The target is the bacterial tRNA threonylcarbamoyladenosine biosynthesis protein TsaE.

Target sequence: METIITNSVKQTQEIGTKLARKLRKGDIVCLYGNLGSGKTSFVQGLAKGLGISKRIISPTFIIMRSYEIKNYNFYHIDLYRIYGKDDLIPLGITELIKSRENILAIEWAEKLNEVLPQKRIDLHFKQVDENTRSILMERHE

Starting nanobody, numbered sequentially along its chain: EVQLVESGGGVVQPGGSLRLSCVASRIEISENVMAWYRQTPGNQRDWLATIHIRGHRVYADSVKGRFTVSRDNAKNTVYLQMNSLRPEDTALYYCRDFSNGYWGQGTLVTVSS

Predicted structure:
């Protein structure tokens, strides 16, 4: 369990880039926190660290975007608009989690409920003030 | 306001085929995750098929191999091709804009001899 303080969007992105270098195929990153707390900035840094050059935009309306990494994908998933487990199966999210064939970054991961995987990385984002964010990182095995 | 209008339902014999259409207005289906559901009397809506923006398709086990979801972005239309129909496929069929949560009013399919 580790708490990280950042004082800019760029610092938040840099923390994401550092985590990406430690990620392996099958890793699932769960992001928690309110709007404006730094989740998407962090995912931009993750994507950069994974070698993805495409623009990262939160998939709030479309729920998920995929990006290719050599032999597998990075999925950026945003569950903000999901209101029950009955939506996860039709979207194929349950299968993505169970397969462990890709790297997933899931915003609003509290919506997963009983689908939440035991092996995961939890990131709790808080806005401390206008330019300061707090990121609590916890790895679950 | 967003509208999803299903059509193509009707009466068909077991083993037959139907193609359902869902025409969307005031949204671009090319930018949305679209799905088909059905509902029998006294039951909740059952999910059947989803088509993602990049064309990936996900199907319920009950319809795999018999139903195919597709879209024509130029016509702003989502399709459900239903083959090898069975009496248990009798239901009211709904189109859903999964991304924004909109539903159509449904089109009735009856499979009977």
């Amino acid at each position: 369990m580790e708490t990280i303080i950042t004082n800019s969007v760029k610092q938040t992105q840099e923390i994401g880039t550092k985590l990406a270098r430690k990620l392996r195929k099958g890793d699932i990153v769960c992001l928690y926190g309110n709007l404006g707390s730094g989740k998407t900035s962090f995912v931009q840094g993750l994507a950069k660290g994974l070698g993805i050059s495409k623009r990262i935009i939160s998939p709030t309306f479309i729920i998920m975007r995929s990006y290719e990494i050599k032999n597998y994908n990075f999925y950026h998933i945003d569950l903000y608009r999901i209101y029950g487990k009955d939506d996860l199966i039709p979207l194929g999210i349950t299968e993505l989690i169970k397969s462990r064939e890709n790297i997933l970054a899931i915003e609003w991961a509290e919506k997963l409920n009983e689908v939440l995987p035991q092996k995961r990385i939890d990131l709790h984002f808080k806005q401390v003030d206008e330019n300061t964010r707090s990121i609590l990182m916890e790895r679950h095995e | 306001e967003v509208q999803l209008v299903e059509s193509g339902g009707g009466v068909v014999q077991p083993g037959g085929s139907l193609r359902l259409s869902c025409v969307a207005s005031r949204i671009e289906i090319s930018e949305n995750v679209m799905a088909w559901y059905r509902q029998t009397p006294g039951n909740q809506r059952d999910w059947l098929a989803t088509i993602h923006i990049r064309g990936h398709r996900v199907y319920a086990d009950s319809v795999k191999g018999r139903f195919t979801v597709s879209r024509d972005n130029a016509k702003n239309t989502v399709y459900l091709q239903m083959n090898s129909l069975r009496p248990e496929d009798t239901a009211l069929y709904y189109c859903r804009d999964f991304s924004n949560g909109y539903w159509g009013q449904g089109t009735l399919v009856t499979v009977s001899s």

Every structure and outcome here is a computational prediction, not a laboratory measurement.

The first variant carries Asn32Leu in CDR1 and Arg54Ala and His56Phe in CDR2. Arg54 hydrogen-bonds to the target's Ser66, while Asn32 and His56 make no steady contact. For binding, these substitutions presumably make the nanobody superior to the starting design. Ala54 only grazes Ser66 and Leu32 stays free, but Phe56 settles against the target's Met64 and Leu96. Burying that greasy surface may outweigh the lost hydrogen bonds. This variant becomes the template, the design that receives further substitutions.

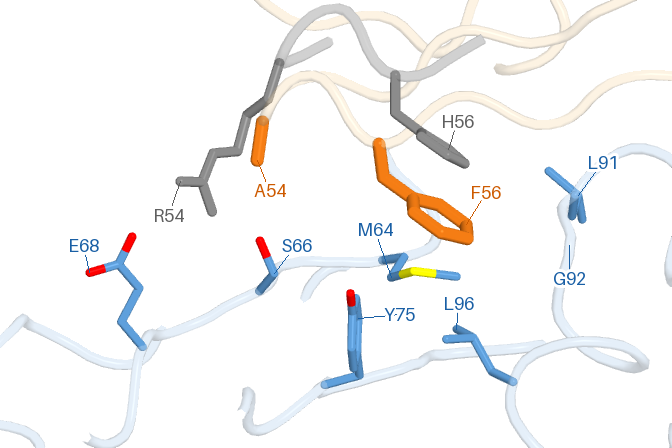
His56Phe and Arg54Ala near target Met64, Ser66 and Leu96, with old side chains gray, new ones orange and target residues blue. These views use one predicted model apiece and draw its polar contacts as dashes; only those that persist from model to model count as bonds in the text.

Next come His52Leu and Val58Gly in CDR2, with Phe98Leu in CDR3. On the target, His52 touches Met64 and Leu91 and hydrogen-bonds to the Leu91 backbone, Val58 meets Gly92, and Phe98 covers Asp87, Pro90 and Leu91. The trio is expected to weaken the complex greatly, and no reliable pose emerges. Shrinking several contact residues at once may remove too much packing.

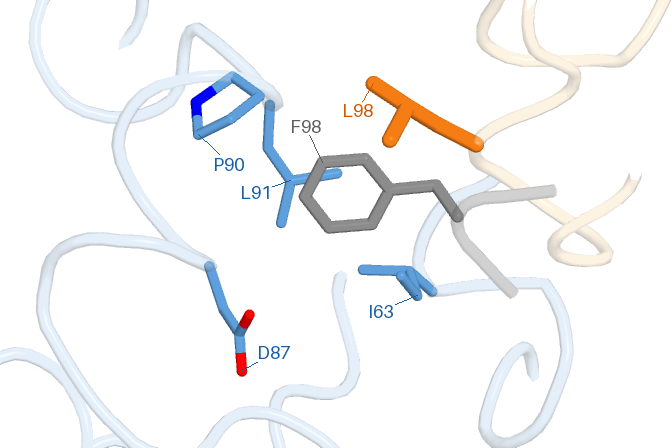
Phe98Leu with target Asp87, Pro90 and Leu91.

Val33Arg, Ile53Thr and Val58Pro replace three aliphatic side chains. Val33, in CDR1, brushes the target's Ile62 and Leu91, Ile53 rests on its Ile62, and Val58 on its Gly92. Should the binder carry these, its predicted affinity will fall sharply. The model cannot place it convincingly. A charge beside nonpolar residues, or a proline distorting the CDR2 strand, could be responsible.

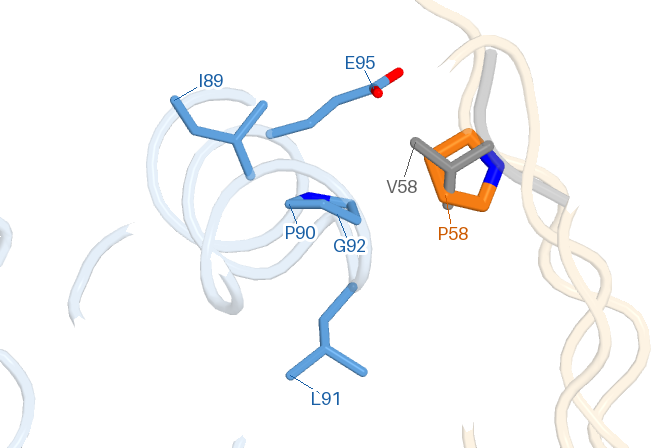
Val58Pro with target Pro90, Gly92 and Glu95.

Thr50Asp, Phe98Arg and Ser99Thr span CDR2 and CDR3. Thr50 hydrogen-bonds to the backbone of target Pro90, Phe98 lies over that same proline, and the backbone of binder Ser99 bonds to target Arg81. The result is presumably far inferior to the template, with no dependable pose. Two new charges around a proline and a leucine would probably be costly to bury.

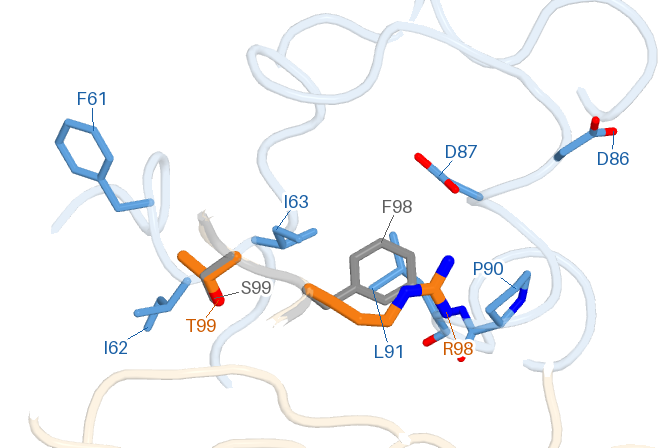
Phe98Arg and Ser99Thr, laid onto the earlier pose, with target Phe61, Asp87, Pro90 and Leu91.

Ile53Pro and Ser99Asn alter the binder's contacts with target Ile62 and Arg81, respectively. The pair is expected to strengthen the complex. Pro53 has no steady partner, but Asn99 lies against target Phe61 and hydrogen-bonds to its backbone. Binder Leu32 also reaches Phe61, and Phe56 adds target Gly92. The gain may come from this extra coverage or from proline stiffening CDR2. Both substitutions enter the template.

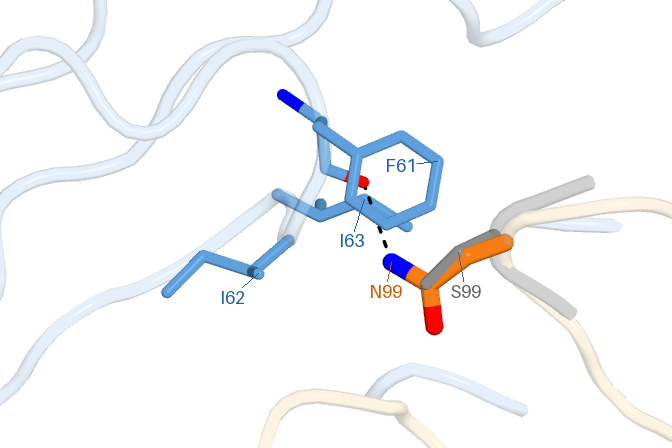
Ser99Asn with target Phe61, Ile62 and Ile63.

Glu31Asp shortens a CDR1 residue that skims target Ile62 and Arg65, and Thr50Lys replaces the threonine that nestles against target Pro90 and bonds to its backbone. With these, predicted affinity drops steeply and the pose becomes uncertain. Both charged replacements of Thr50 have now accompanied large losses, suggesting that the site suits a small neutral residue, although neither came alone.

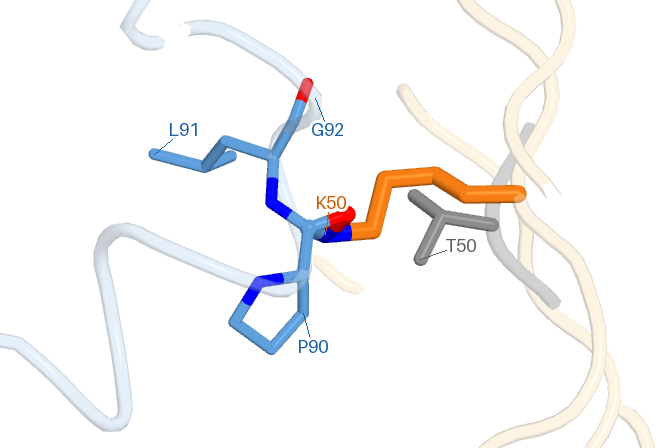
Thr50Lys with target Pro90, Leu91 and Gly92.

Glu28Thr, His52Leu and Asn100Phe touch all three CDRs. Glu28 has no steady partner, His52 still holds target Met64 and Leu91, and Asn100 leans on target Phe61. This variant is presumably a better binder than the template, and the pose shifts. Thr28 stays free, Leu52 fits against target Met64, Tyr75 and Leu96, and Phe100 takes target Ile62. Binder Val33 gains Met64, the Pro53 backbone bonds to Tyr75, and Phe56 reaches target Glu95, while contacts with target Phe61 and Asp87 fade. Better hydrophobic packing is the likely gain, so Leu52 was probably not the sole cause of the earlier loss. All three are kept.

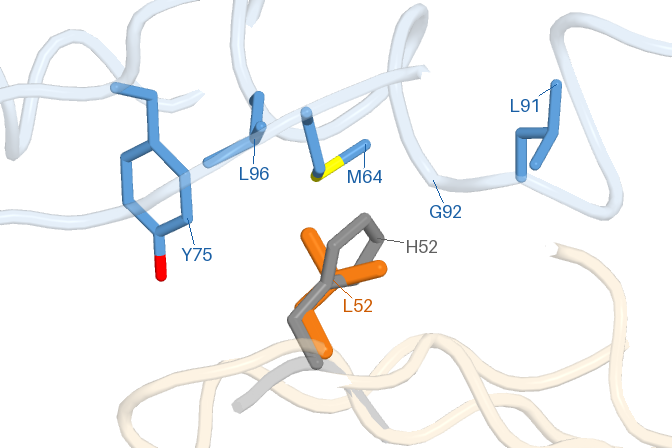
His52Leu, with the old binder laid onto the new pose, near target Met64, Tyr75 and Leu96.

Pro53Lys and Phe56Ile both fall in CDR2. Pro53 now sits on target Met64 alongside its bond to Tyr75, and Phe56 spans the target's helical Glu95, Leu96 and Ser99. The pair is expected to weaken the complex severely. The pose moves again: Lys53 meets target Ile62 but approaches the like-charged Arg65, and Ile56 makes only glancing contacts. A new salt bridge from binder Arg96 to target Asp87 apparently cannot offset the repulsion and lost helix packing.

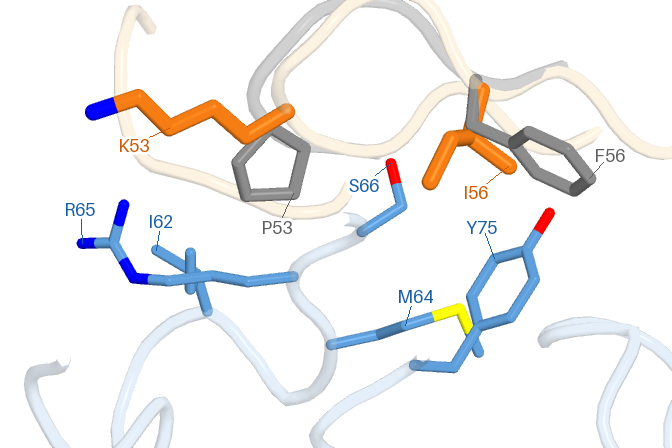
Phe56Ile and Pro53Lys, with the old binder laid onto the new pose, near target Ile62, Met64, Arg65 and Tyr75.

Pro53Asn and Phe56Leu revisit those positions, joined by Asn99Lys, where the asparagine touches target Ile62 and bonds to its backbone. Should the binder carry them, its computed affinity will fall a long way. Asn53 bonds to the target's Met64 backbone, Leu56 retains only target Leu96, and Lys99 lies on target Phe61 without a hydrogen bond. Leucine may cover too little of the helix to replace an aromatic ring.

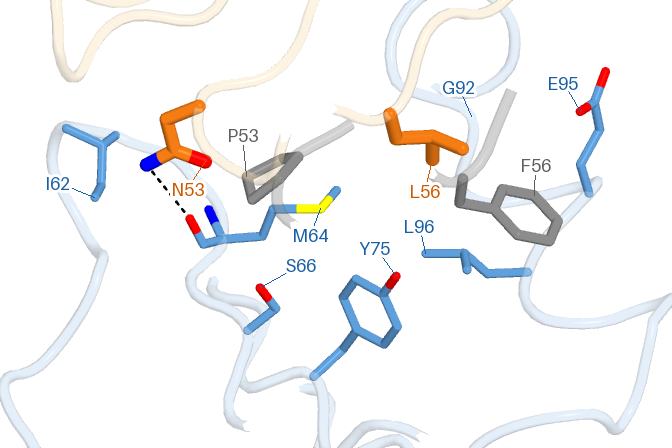
Phe56Leu and Pro53Asn with target Met64, Tyr75, Glu95 and Leu96.

Glu31Gln, Val58Leu and Phe98Leu are fairly conservative. Glu31 grazes target Ser66, Val58 contacts target Gly92 and Glu95, and Phe98 covers target Pro90 and Leu91. The variant is presumably inferior to the template. Both leucines keep the old partners and Gln31 bonds to the Ser66 backbone, but binder Pro53 loses its bond to target Tyr75. The same partners may simply be fitted less snugly.

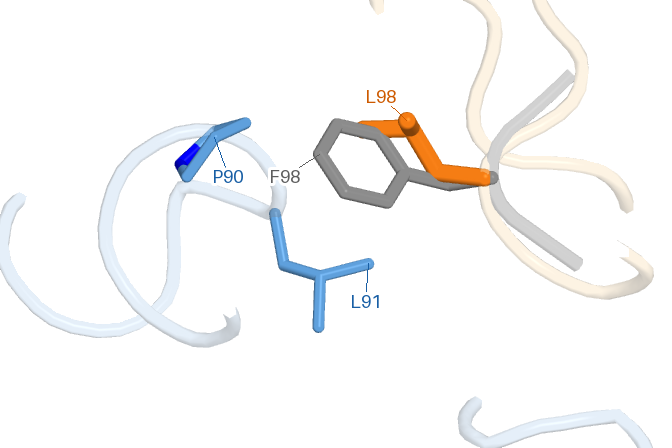
Phe98Leu with target Pro90 and Leu91.

Val58Tyr puts a ring where valine meets target Gly92 and Glu95, and comes with Phe98Leu over target Pro90 and Leu91. A much weaker complex is expected. Tyr58 adds target Ile89 and Leu98 keeps its partners, yet packing between binder Thr50 and Pro90, and between binder Leu52 and target Met64, disappears along with the Tyr75 bond. Since the previous variant also has Leu98 and loses less, tyrosine's bulk may be levering CDR2 away.

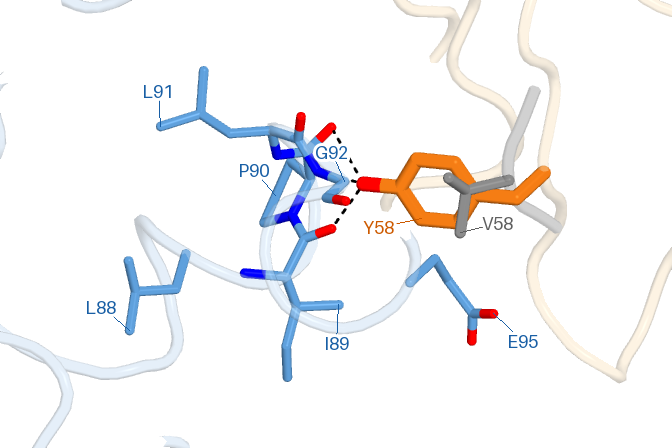
Val58Tyr with target Ile89, Gly92 and Glu95.

Leu32Val trims a side chain resting on target Ile62, and Phe56Tyr adds a hydroxyl to the ring on the target's helix. With both, predicted affinity falls heavily. Val32 keeps Ile62 and Tyr56 keeps target Glu95 and Leu96, but the contact with target Ser99 and the Tyr75 bond are gone. The hydroxyl may be hard to accommodate, though these modest changes hardly explain so large a loss.

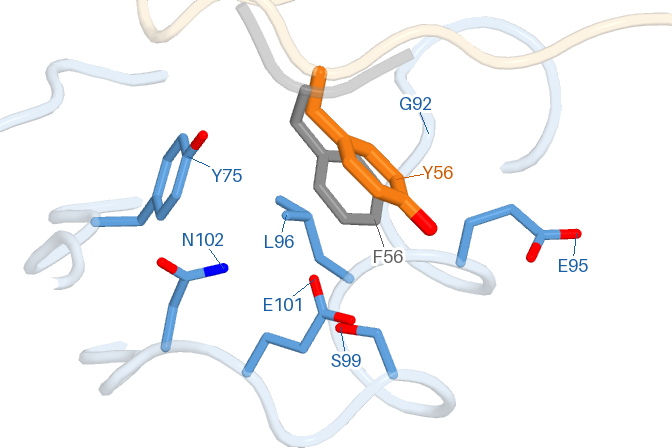
Phe56Tyr with target Tyr75, Glu95, Leu96 and Ser99.

Leu52Phe, Pro53Val and Phe98Asn change the residues covering the target's Met64, Tyr75 and Leu96 on one side and its Pro90 and Leu91 on the other. This binder is presumably much poorer than the template, and it finds no credible pose. Crowding at binder position 52 and lost hydrophobic cover at 98 are both plausible causes.

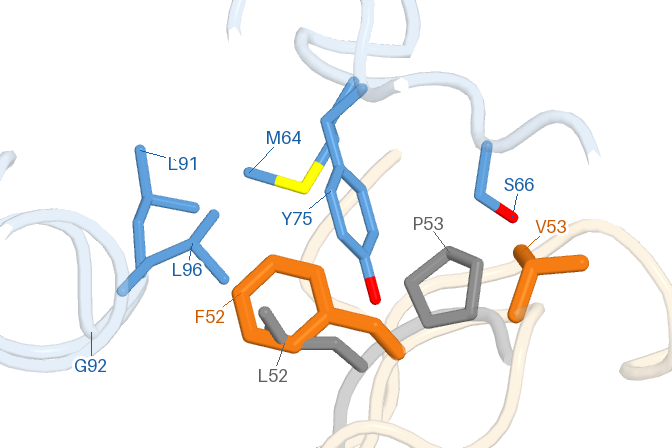
Leu52Phe and Pro53Val with target Met64, Tyr75 and Leu96.

Pro53Val is then paired with Phe100Leu, replacing the proline at target Met64 and Tyr75 and the ring on target Ile62. The pair is expected to weaken the complex markedly. Val53 merely brushes target Ser66, and Leu100 moves to target Phe61. Two hydrophobic contacts are given up, and without proline CDR2 may hold its shape less well.

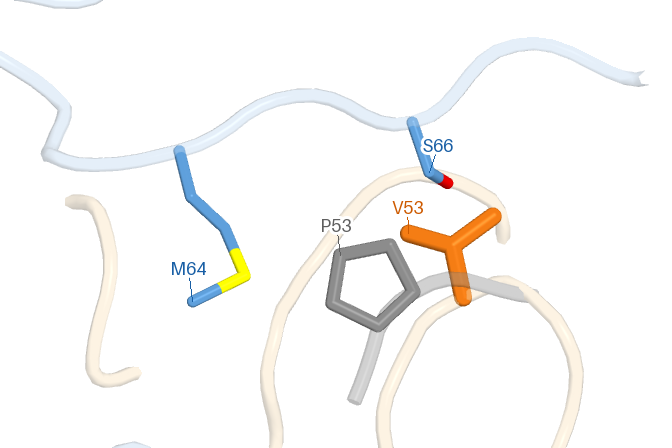
Pro53Val with target Met64 and Ser66.

Glu31Pro, Phe56Tyr and Val58Tyr alter the light touch on target Ser66 and both CDR2 residues facing target Glu95. Should the binder carry them, its modelled affinity will drop sharply. Pro31 has no steady contact. Tyr58 keeps its packing and bonds to the target's Gly92 backbone, but Tyr56 only skims target Glu101, and the Tyr75 bond is lost. One new hydrogen bond seems poor compensation for a ring leaving the helix.

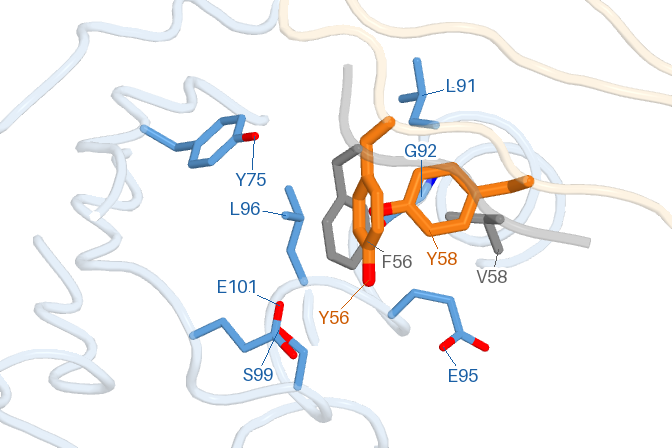
Val58Tyr and Phe56Tyr with target Gly92, Glu95, Leu96 and Glu101.

Gly55Asp and Asn99Asp introduce two acids. Gly55, in CDR2, has no steady contact, while Asn99 touches target Ile62 and bonds to its backbone. The variant is presumably superior to the template. Asp55 remains free, while Asp99 lies against both Ile62 and target Ile63, now bonding to the Ile63 backbone. A carboxylate is a good acceptor for a backbone amide, which may explain the gain, though Asp55 could help indirectly. Both are carried forward.

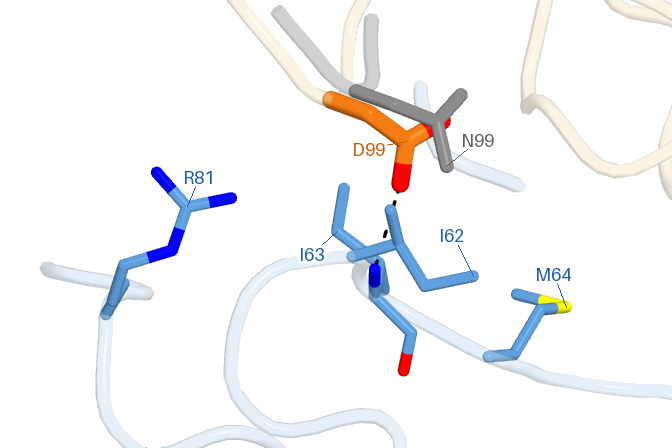
Asn99Asp with target Ile62, Ile63 and Arg81.

Pro53Val and Phe56Tyr are combined on this template, where proline still engages target Met64 and Tyr75 and phenylalanine the helix. The complex is expected to be far weaker. Val53 touches target Met64, Arg65, Ser66 and Tyr75, and other binder residues gain target Leu91 and Ile63. However, the Tyr75 hydrogen bond is absent and Tyr56 retains only target Leu96. The added contacts apparently do not replace the ones lost.

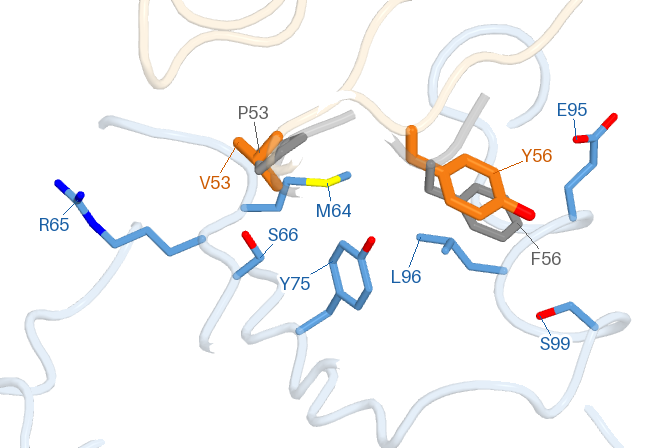
Phe56Tyr and Pro53Val with target Met64, Tyr75, Glu95 and Leu96.

The best design overall is the Gly55Asp and Asn99Asp variant, which has a confidently modelled interface and is predicted to bind far better than the starting nanobody. It also retains Glu28Thr, Asn32Leu, His52Leu, Ile53Pro, Arg54Ala, His56Phe and Asn100Phe.

Final sequence: EVQLVESGGGVVQPGGSLRLSCVASRITISELVMAWYRQTPGNQRDWLATILPADFRVYADSVKGRFTVSRDNAKNTVYLQMNSLRPEDTALYYCRDFDFGYWGQGTLVTVSS

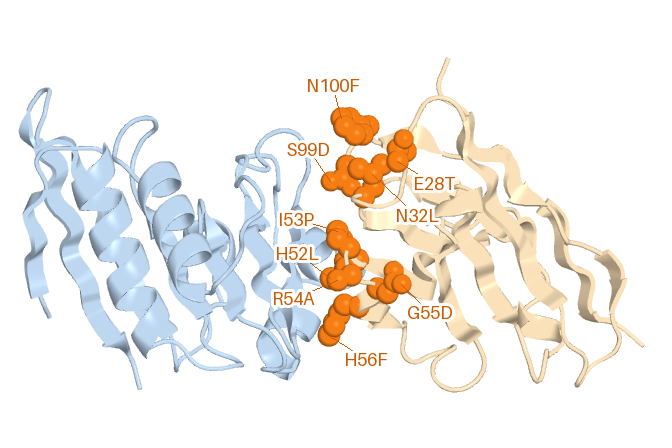
The final complex, with the target pale blue, the binder pale orange and side chains that differ from the start as orange spheres.

Against TsaE, the predictions favor closely fitted hydrophobic packing supported by a few hydrogen bonds involving backbone atoms. The binder's Val33, Leu52 and Pro53 gather around target Met64, with the Pro53 backbone bonded to target Tyr75, and Leu52 and Phe56 cover target Leu96. Around target Pro90, the favored residues are framework Trp47, a small neutral Thr50 and an aromatic Phe98, with a compact Val58 beside target Gly92. At target Ile62 and Ile63, CDR3 does best with a short hydrogen-bond acceptor at 99 and a phenylalanine at 100.

The predictions disfavor variants with charges at binder positions 33, 50 or 98, lysine near target Arg65, tyrosine at 58, or any tested replacement for Pro53 or Phe56. Because substitutions always came in groups, these preferences are inferences from recurring patterns.